The surface this nanobody covers on the large ribosomal subunit protein bL21, from Planctomycetota, is a patch of strands and adjoining loops that mixes hydrophobic, polar and charged side chains.

Target sequence: MYAIITDGGKQYKVEEGQQLAIDYRGLKEGESLTFDRVLAVGSGDKVTLGAPMVDGASVSAEVVATTQGKKIDVMKMRRRKNSRIKNGHRALFTTIKISGIKS

Starting binder sequence: ELQLVESGGGLVQAGGSLTVSCAASGFTFSSYVMGWSRQAPGKERELVAMILTEGIAMYADTVEGRFTISRDNAKNTLYLQMNSLKPEDTAMYYCVALNPDDEDYSGEGGAYWGQGTQVTVSG

Numbering runs sequentially along each chain and follows no antibody scheme. At the start, the binder's CDR1 and CDR2 meet strand residues of the target, including Q11 and L39, while CDR3 reaches the target's loops at G9, R37, P52 and M53. All structures and outcomes here are computed predictions, unmeasured, and real binding may differ. Each trial makes one substitution in the parent sequence, meaning the best design so far.

With Y59F, in CDR2, the predicted hold of the binder on the target is essentially unchanged. The tyrosine only grazes target V47 and L49, and phenylalanine does the same. The hydroxyl seems to matter little at this fringe of the interface, and Y59 stays.

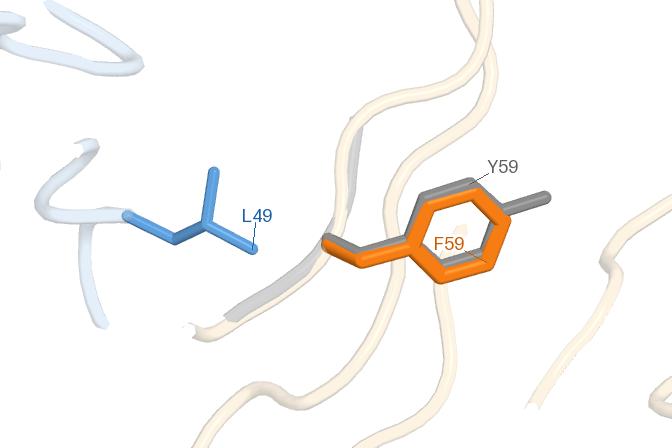
Y59F near target L49, with the old side chain in gray, the new one in orange and the target in blue. Only one of the repeated predictions is pictured each time, with dashes for its possible hydrogen bonds; some don't hold up in repeat predictions, and the text doesn't count them.

For M58L, also in CDR2, predicted binding to the target is higher. Methionine lies against target I4, A40 and L49, whereas leucine keeps only L49, and elsewhere binder D102 comes close to the like charge of target D7. These contacts do not explain the gain, though a less flexible side chain may cost less to order. M58L enters the parent sequence.

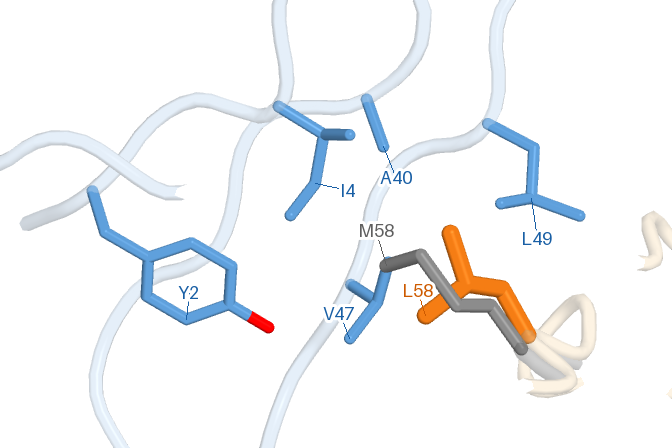
M58L with target I4, A40, L49 and their neighbors.

With L98M in place in CDR3, the binder is expected to underperform the parent sequence. Leucine nestles among target L39, P52 and M53, but methionine holds only P52. Nearby CDR3 residues gain hydrogen bonds, while binder D102 loses its salt bridge to target R37 and binder L47 leaves target L49. The branched leucine probably fills this hydrophobic site better, and it is retained.

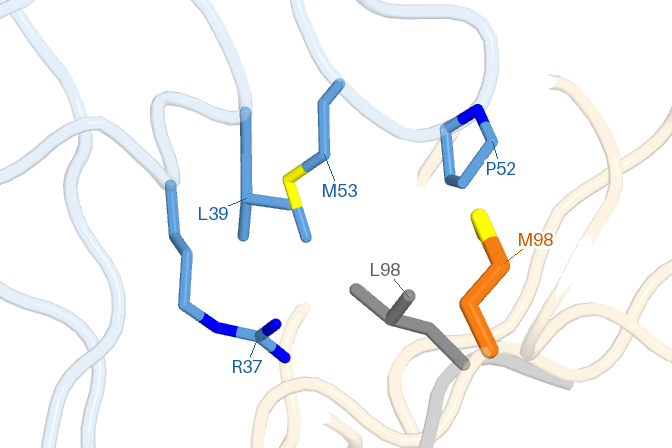
L98M among target R37, L39, P52 and M53.

With D102P, further along CDR3, the modelled hold on the target stays about the same. Aspartate forms a salt bridge with target R37 and a hydrogen bond to the backbone of target G8, but it also presses against the negative D7. Proline merely brushes R37, and binder L98 loses target L39. Relief from repulsion may offset the lost bonds. The substitution is not kept.

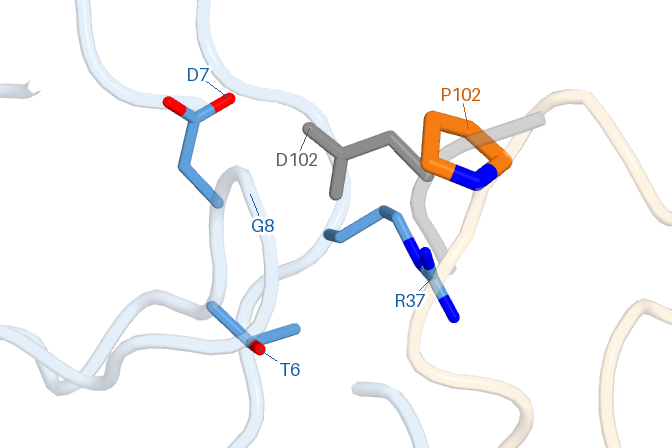
D102P beside target T6, D7, G8 and R37.

For T53H, in CDR2, computed binding is much lower. Threonine hydrogen-bonds to target Q11 through both backbone and side chain. The histidine variant cannot be placed reliably on the target, so its contacts are unknown. A bulky ring plausibly cannot reproduce the close geometry of the small hydroxyl group, and T53 remains.

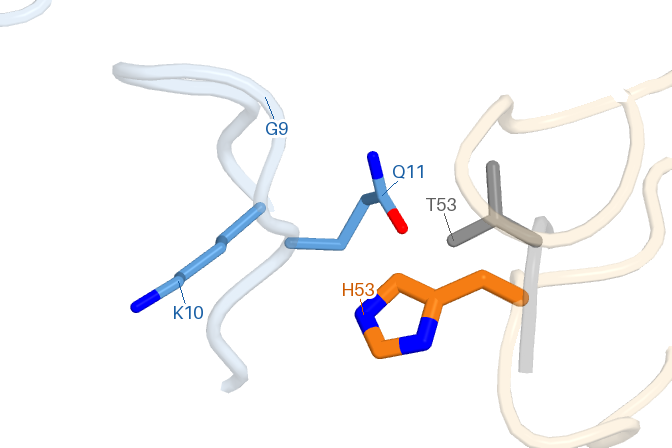
The site of T53H, with target G9, K10 and Q11.

With L98N in place, the binder is predicted to fall far short of the parent sequence. No dependable arrangement of the complex emerges. Asparagine is close to leucine in size, but the leucine's partners, target L39, P52 and M53, are nonpolar, and burying an amide there probably strips it of water with little in return. Leucine stays.

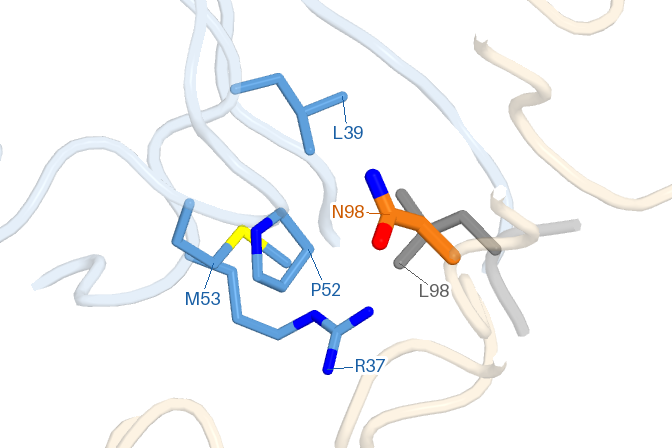
The site of L98N, with target R37, L39, P52 and M53.

With M50V, at the start of CDR2, the predicted hold loosens sharply. Methionine rests on target L39, while the valine variant has no well-defined position on the target. Valine is hydrophobic too, but it is shorter and branches next to the backbone, so it may fail to reach L39. It is discarded.

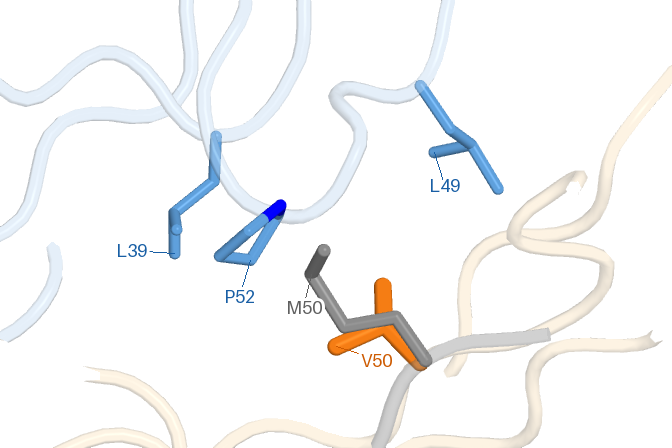
The site of M50V, with target L39, L49 and P52.

For P100L, in CDR3, expected binding is lower. In the parent sequence, the backbone of P100 hydrogen-bonds to the backbone of target G9; with leucine, the binder's placement is uncertain. Leucine could in principle make the same bond, which suggests that proline helps by holding the loop in a suitable shape. P100 is kept.

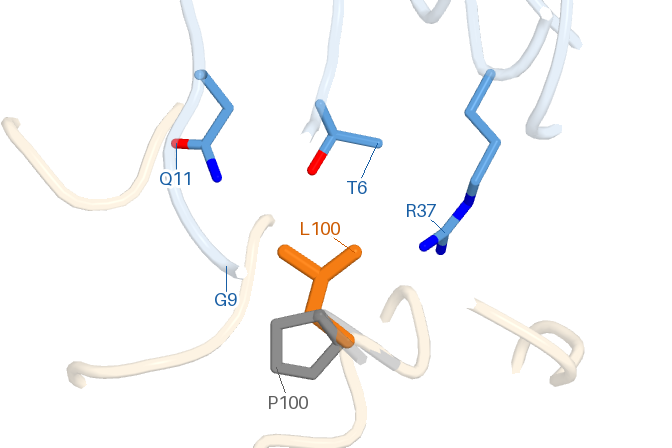
The site of P100L, with target T6, G9, Q11 and R37.

With D102F in place, the modelled binder underperforms the parent sequence. Phenylalanine lies against target M53 and makes a backbone hydrogen bond to target R37, giving up the aspartate's salt bridge and its bond to target G8. Binder L52 gains target I4, binder D61 gains target K46 and V47, and binder L98 loses target L39. The new contacts apparently do not repay the losses, so D102 stays.

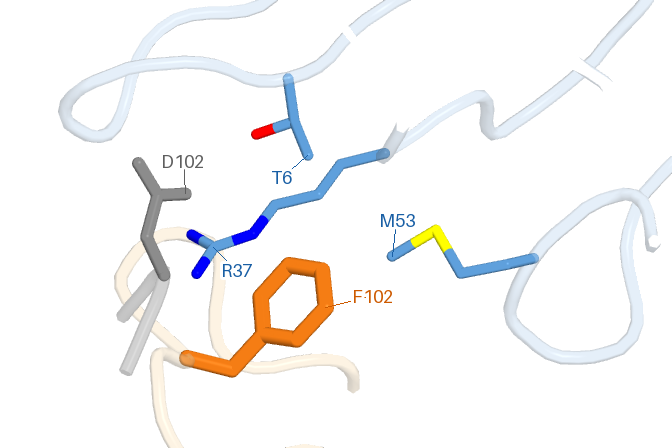
D102F with target T6, R37 and M53, the earlier binder superimposed on the new pose.

With M50L, the computed hold on the target weakens greatly. The methionine's contact with target L39 gives way to a complex too uncertain to interpret. Leucine preserves hydrophobicity and roughly the volume, yet it fares poorly, as valine does. The likely requirement is methionine's long, flexible, unbranched shape, and the parent sequence keeps it.

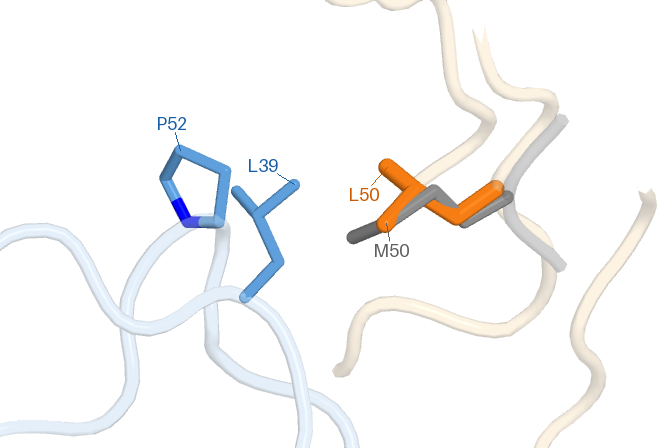
The site of M50L, with target L39 and P52.

For D102I, predicted binding is lower. Isoleucine leans on target R37, but its side chain can neither pair with that charge nor hydrogen-bond to target G8. Like phenylalanine, it seems a poor exchange for aspartate, which remains. Proline loses the same bonds without penalty, however, so bulk or loop shape probably contributes as well.

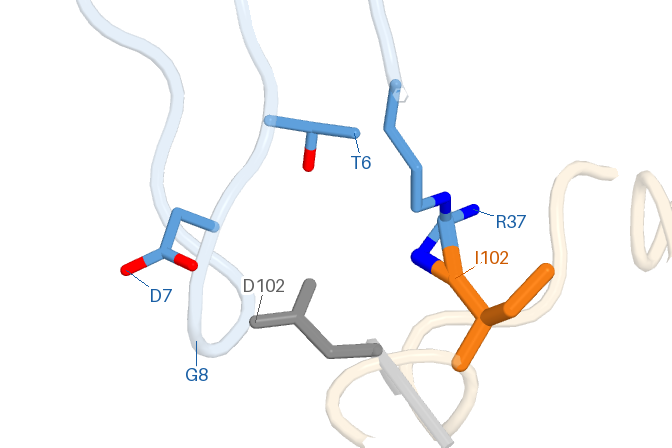
D102I beside target T6, D7, G8 and R37.

With Y105R in place in CDR3, the binder is predicted to outbind the parent sequence by a wide margin. Tyrosine simply rests against target R37. Arginine preserves that contact and adds a salt bridge to target D36, an attraction that seems to outweigh the nearby positive charge of R37. Elsewhere, binder M50 gains target P52 and binder L98 loses target L39. Y105R is carried forward alongside M58L.

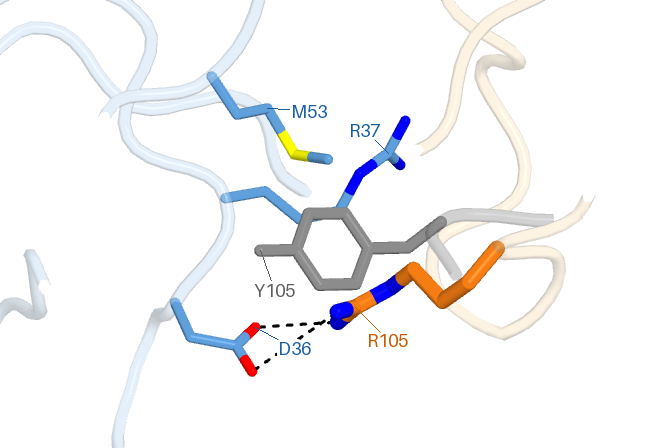
Y105R with target D36, R37 and M53.

With V33Y, in CDR1, the expected hold becomes far looser. Valine fits against target Q11 and L39, and the tyrosine variant yields no trustworthy pose. A large aromatic ring probably has too little room between the binder and these strands. V33 is retained.

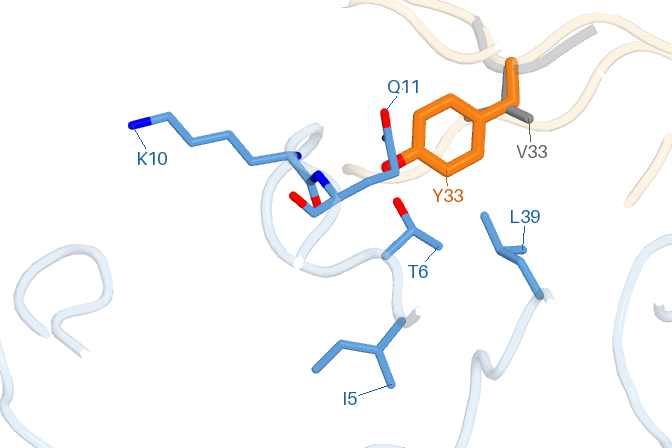
V33Y near target T6, Q11 and L39, the variant superimposed on the earlier design's pose.

For R105N, modelled binding is lower. Asparagine makes no lasting contact with the target, so both the salt bridge to D36 and the packing against R37 disappear. Binder L47 and M50 also part from target P52, among other shifts. A short, neutral side chain seems unable to do the arginine's job, and it is not adopted.

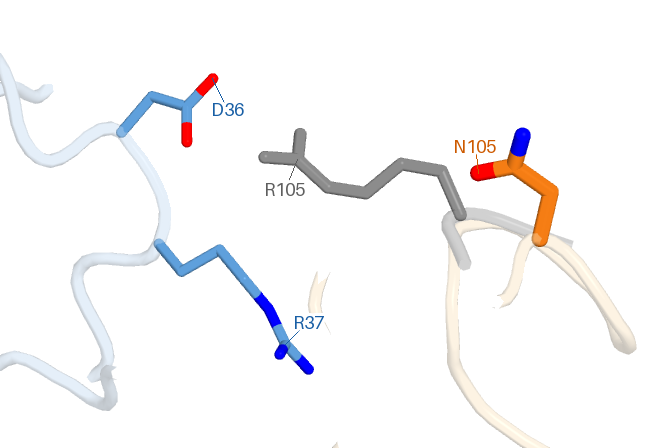
R105N beside target D36 and R37.

With R105D in place, the binder is expected to trail the parent sequence. Aspartate likewise finds no stable partner in target D36 or R37, and binder L47 and V96 lose target P52. An acid might in principle pair with R37, but this one is short and may be repelled by D36. Both replacements point to reach and positive charge as the useful features, so R105 stays.

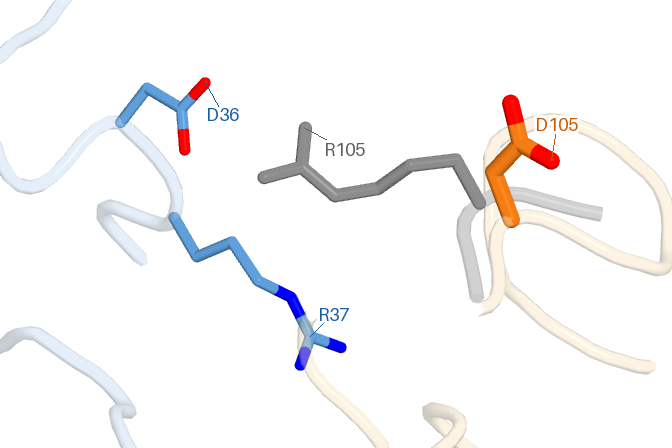
R105D beside target D36 and R37.

With G109K, in CDR3, the predicted hold is about unchanged. Glycine only skims target P52 and M53, whereas lysine extends to a salt bridge with target D55. A new charge pair need not help: at the edge of an interface, its attraction may only just cover the cost of displacing water and ordering a long side chain. G109 remains.

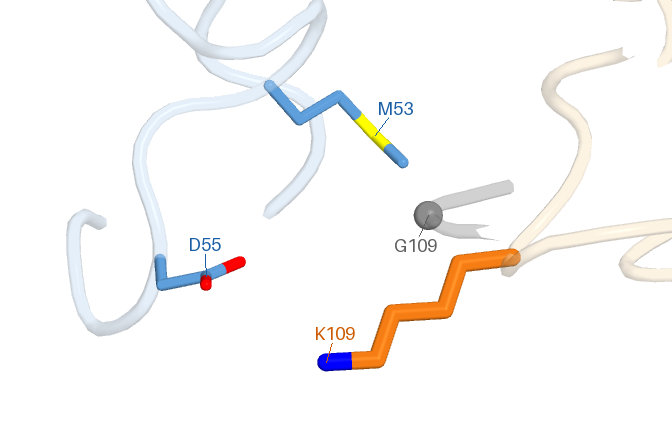
G109K with target M53 and D55.

For N99S, also in CDR3, computed binding is steady. Both residues make a backbone hydrogen bond to target R37, which probably explains why the side chain can change. Binder L98 gains packing against target P52 while binder R105 loses its packing against target R37. The parent sequence keeps N99.

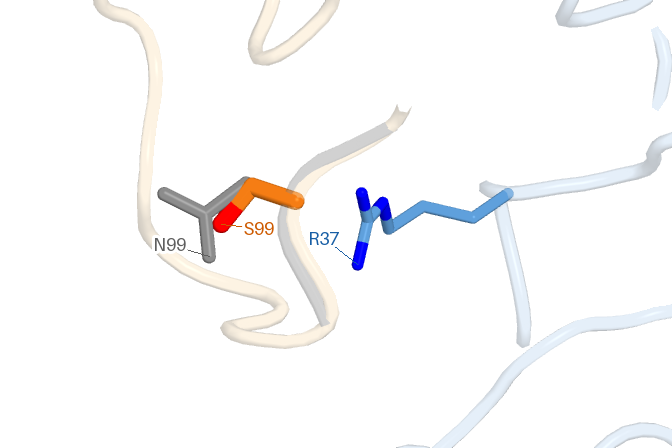
N99S next to target R37.

With V33I in place, the binder is predicted to bind less well than the parent sequence. Isoleucine meets the same target residues as valine, Q11 and L39. Binder L98 and P100 gain contacts with target P52 and G9, respectively, while binder L58 loses target I4 and binder V96 loses target P52. The contacts give no clear cause, but together with V33Y the result suggests that even a little extra bulk disturbs the fit. Valine stays.

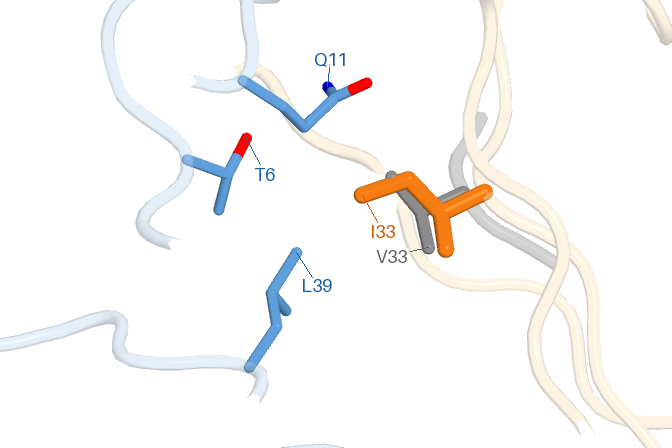
V33I with target T6, Q11 and L39.

The best design overall carries M58L/Y105R. It is predicted to bind far better than the starting design, with moderate confidence in the modelled interface.

Final binder sequence: ELQLVESGGGLVQAGGSLTVSCAASGFTFSSYVMGWSRQAPGKERELVAMILTEGIALYADTVEGRFTISRDNAKNTLYLQMNSLKPEDTAMYYCVALNPDDEDRSGEGGAYWGQGTQVTVSG

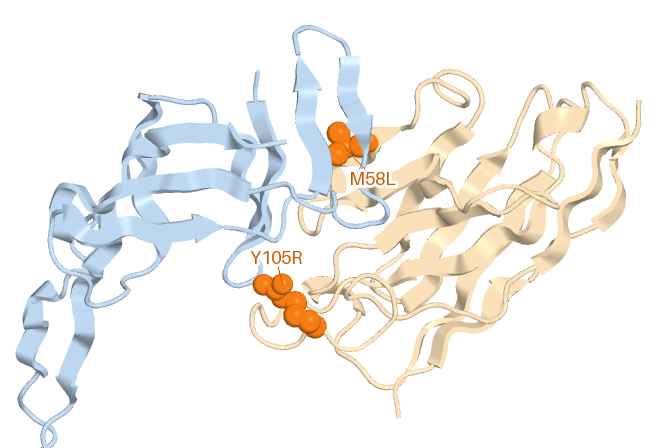
The whole final complex, with the target in pale blue, the binder in pale orange and the M58L/Y105R side chains as orange spheres.

Over the target's hydrophobic patch, the predictions favor nonpolar side chains of particular shapes. Binder position 33 prefers a compact valine against target Q11 and L39, and position 50 an unbranched methionine against target L39 and P52. Leucine suits position 58, which touches target I4 and L49 in the final complex, and position 98, which there touches target R37 and M53. Binder L47, L52, V96 and A111 add further packing but are untested.

On the polar side, the predictions favor a small hydrogen-bonding threonine at binder position 53 for target Q11, proline at 100, and CDR3 backbone bonds to target R37. The largest gain comes from a long, positive arginine at 105 that reaches target D36. Position 102 accepts aspartate or proline, and the substitutions tried at 59, 99 and 109 make little difference. The changes to avoid are extra bulk at 33 or 53, branched replacements at 50, methionine or asparagine at 98, leucine at 100, large hydrophobic groups at 102, and short neutral or acidic side chains at 105.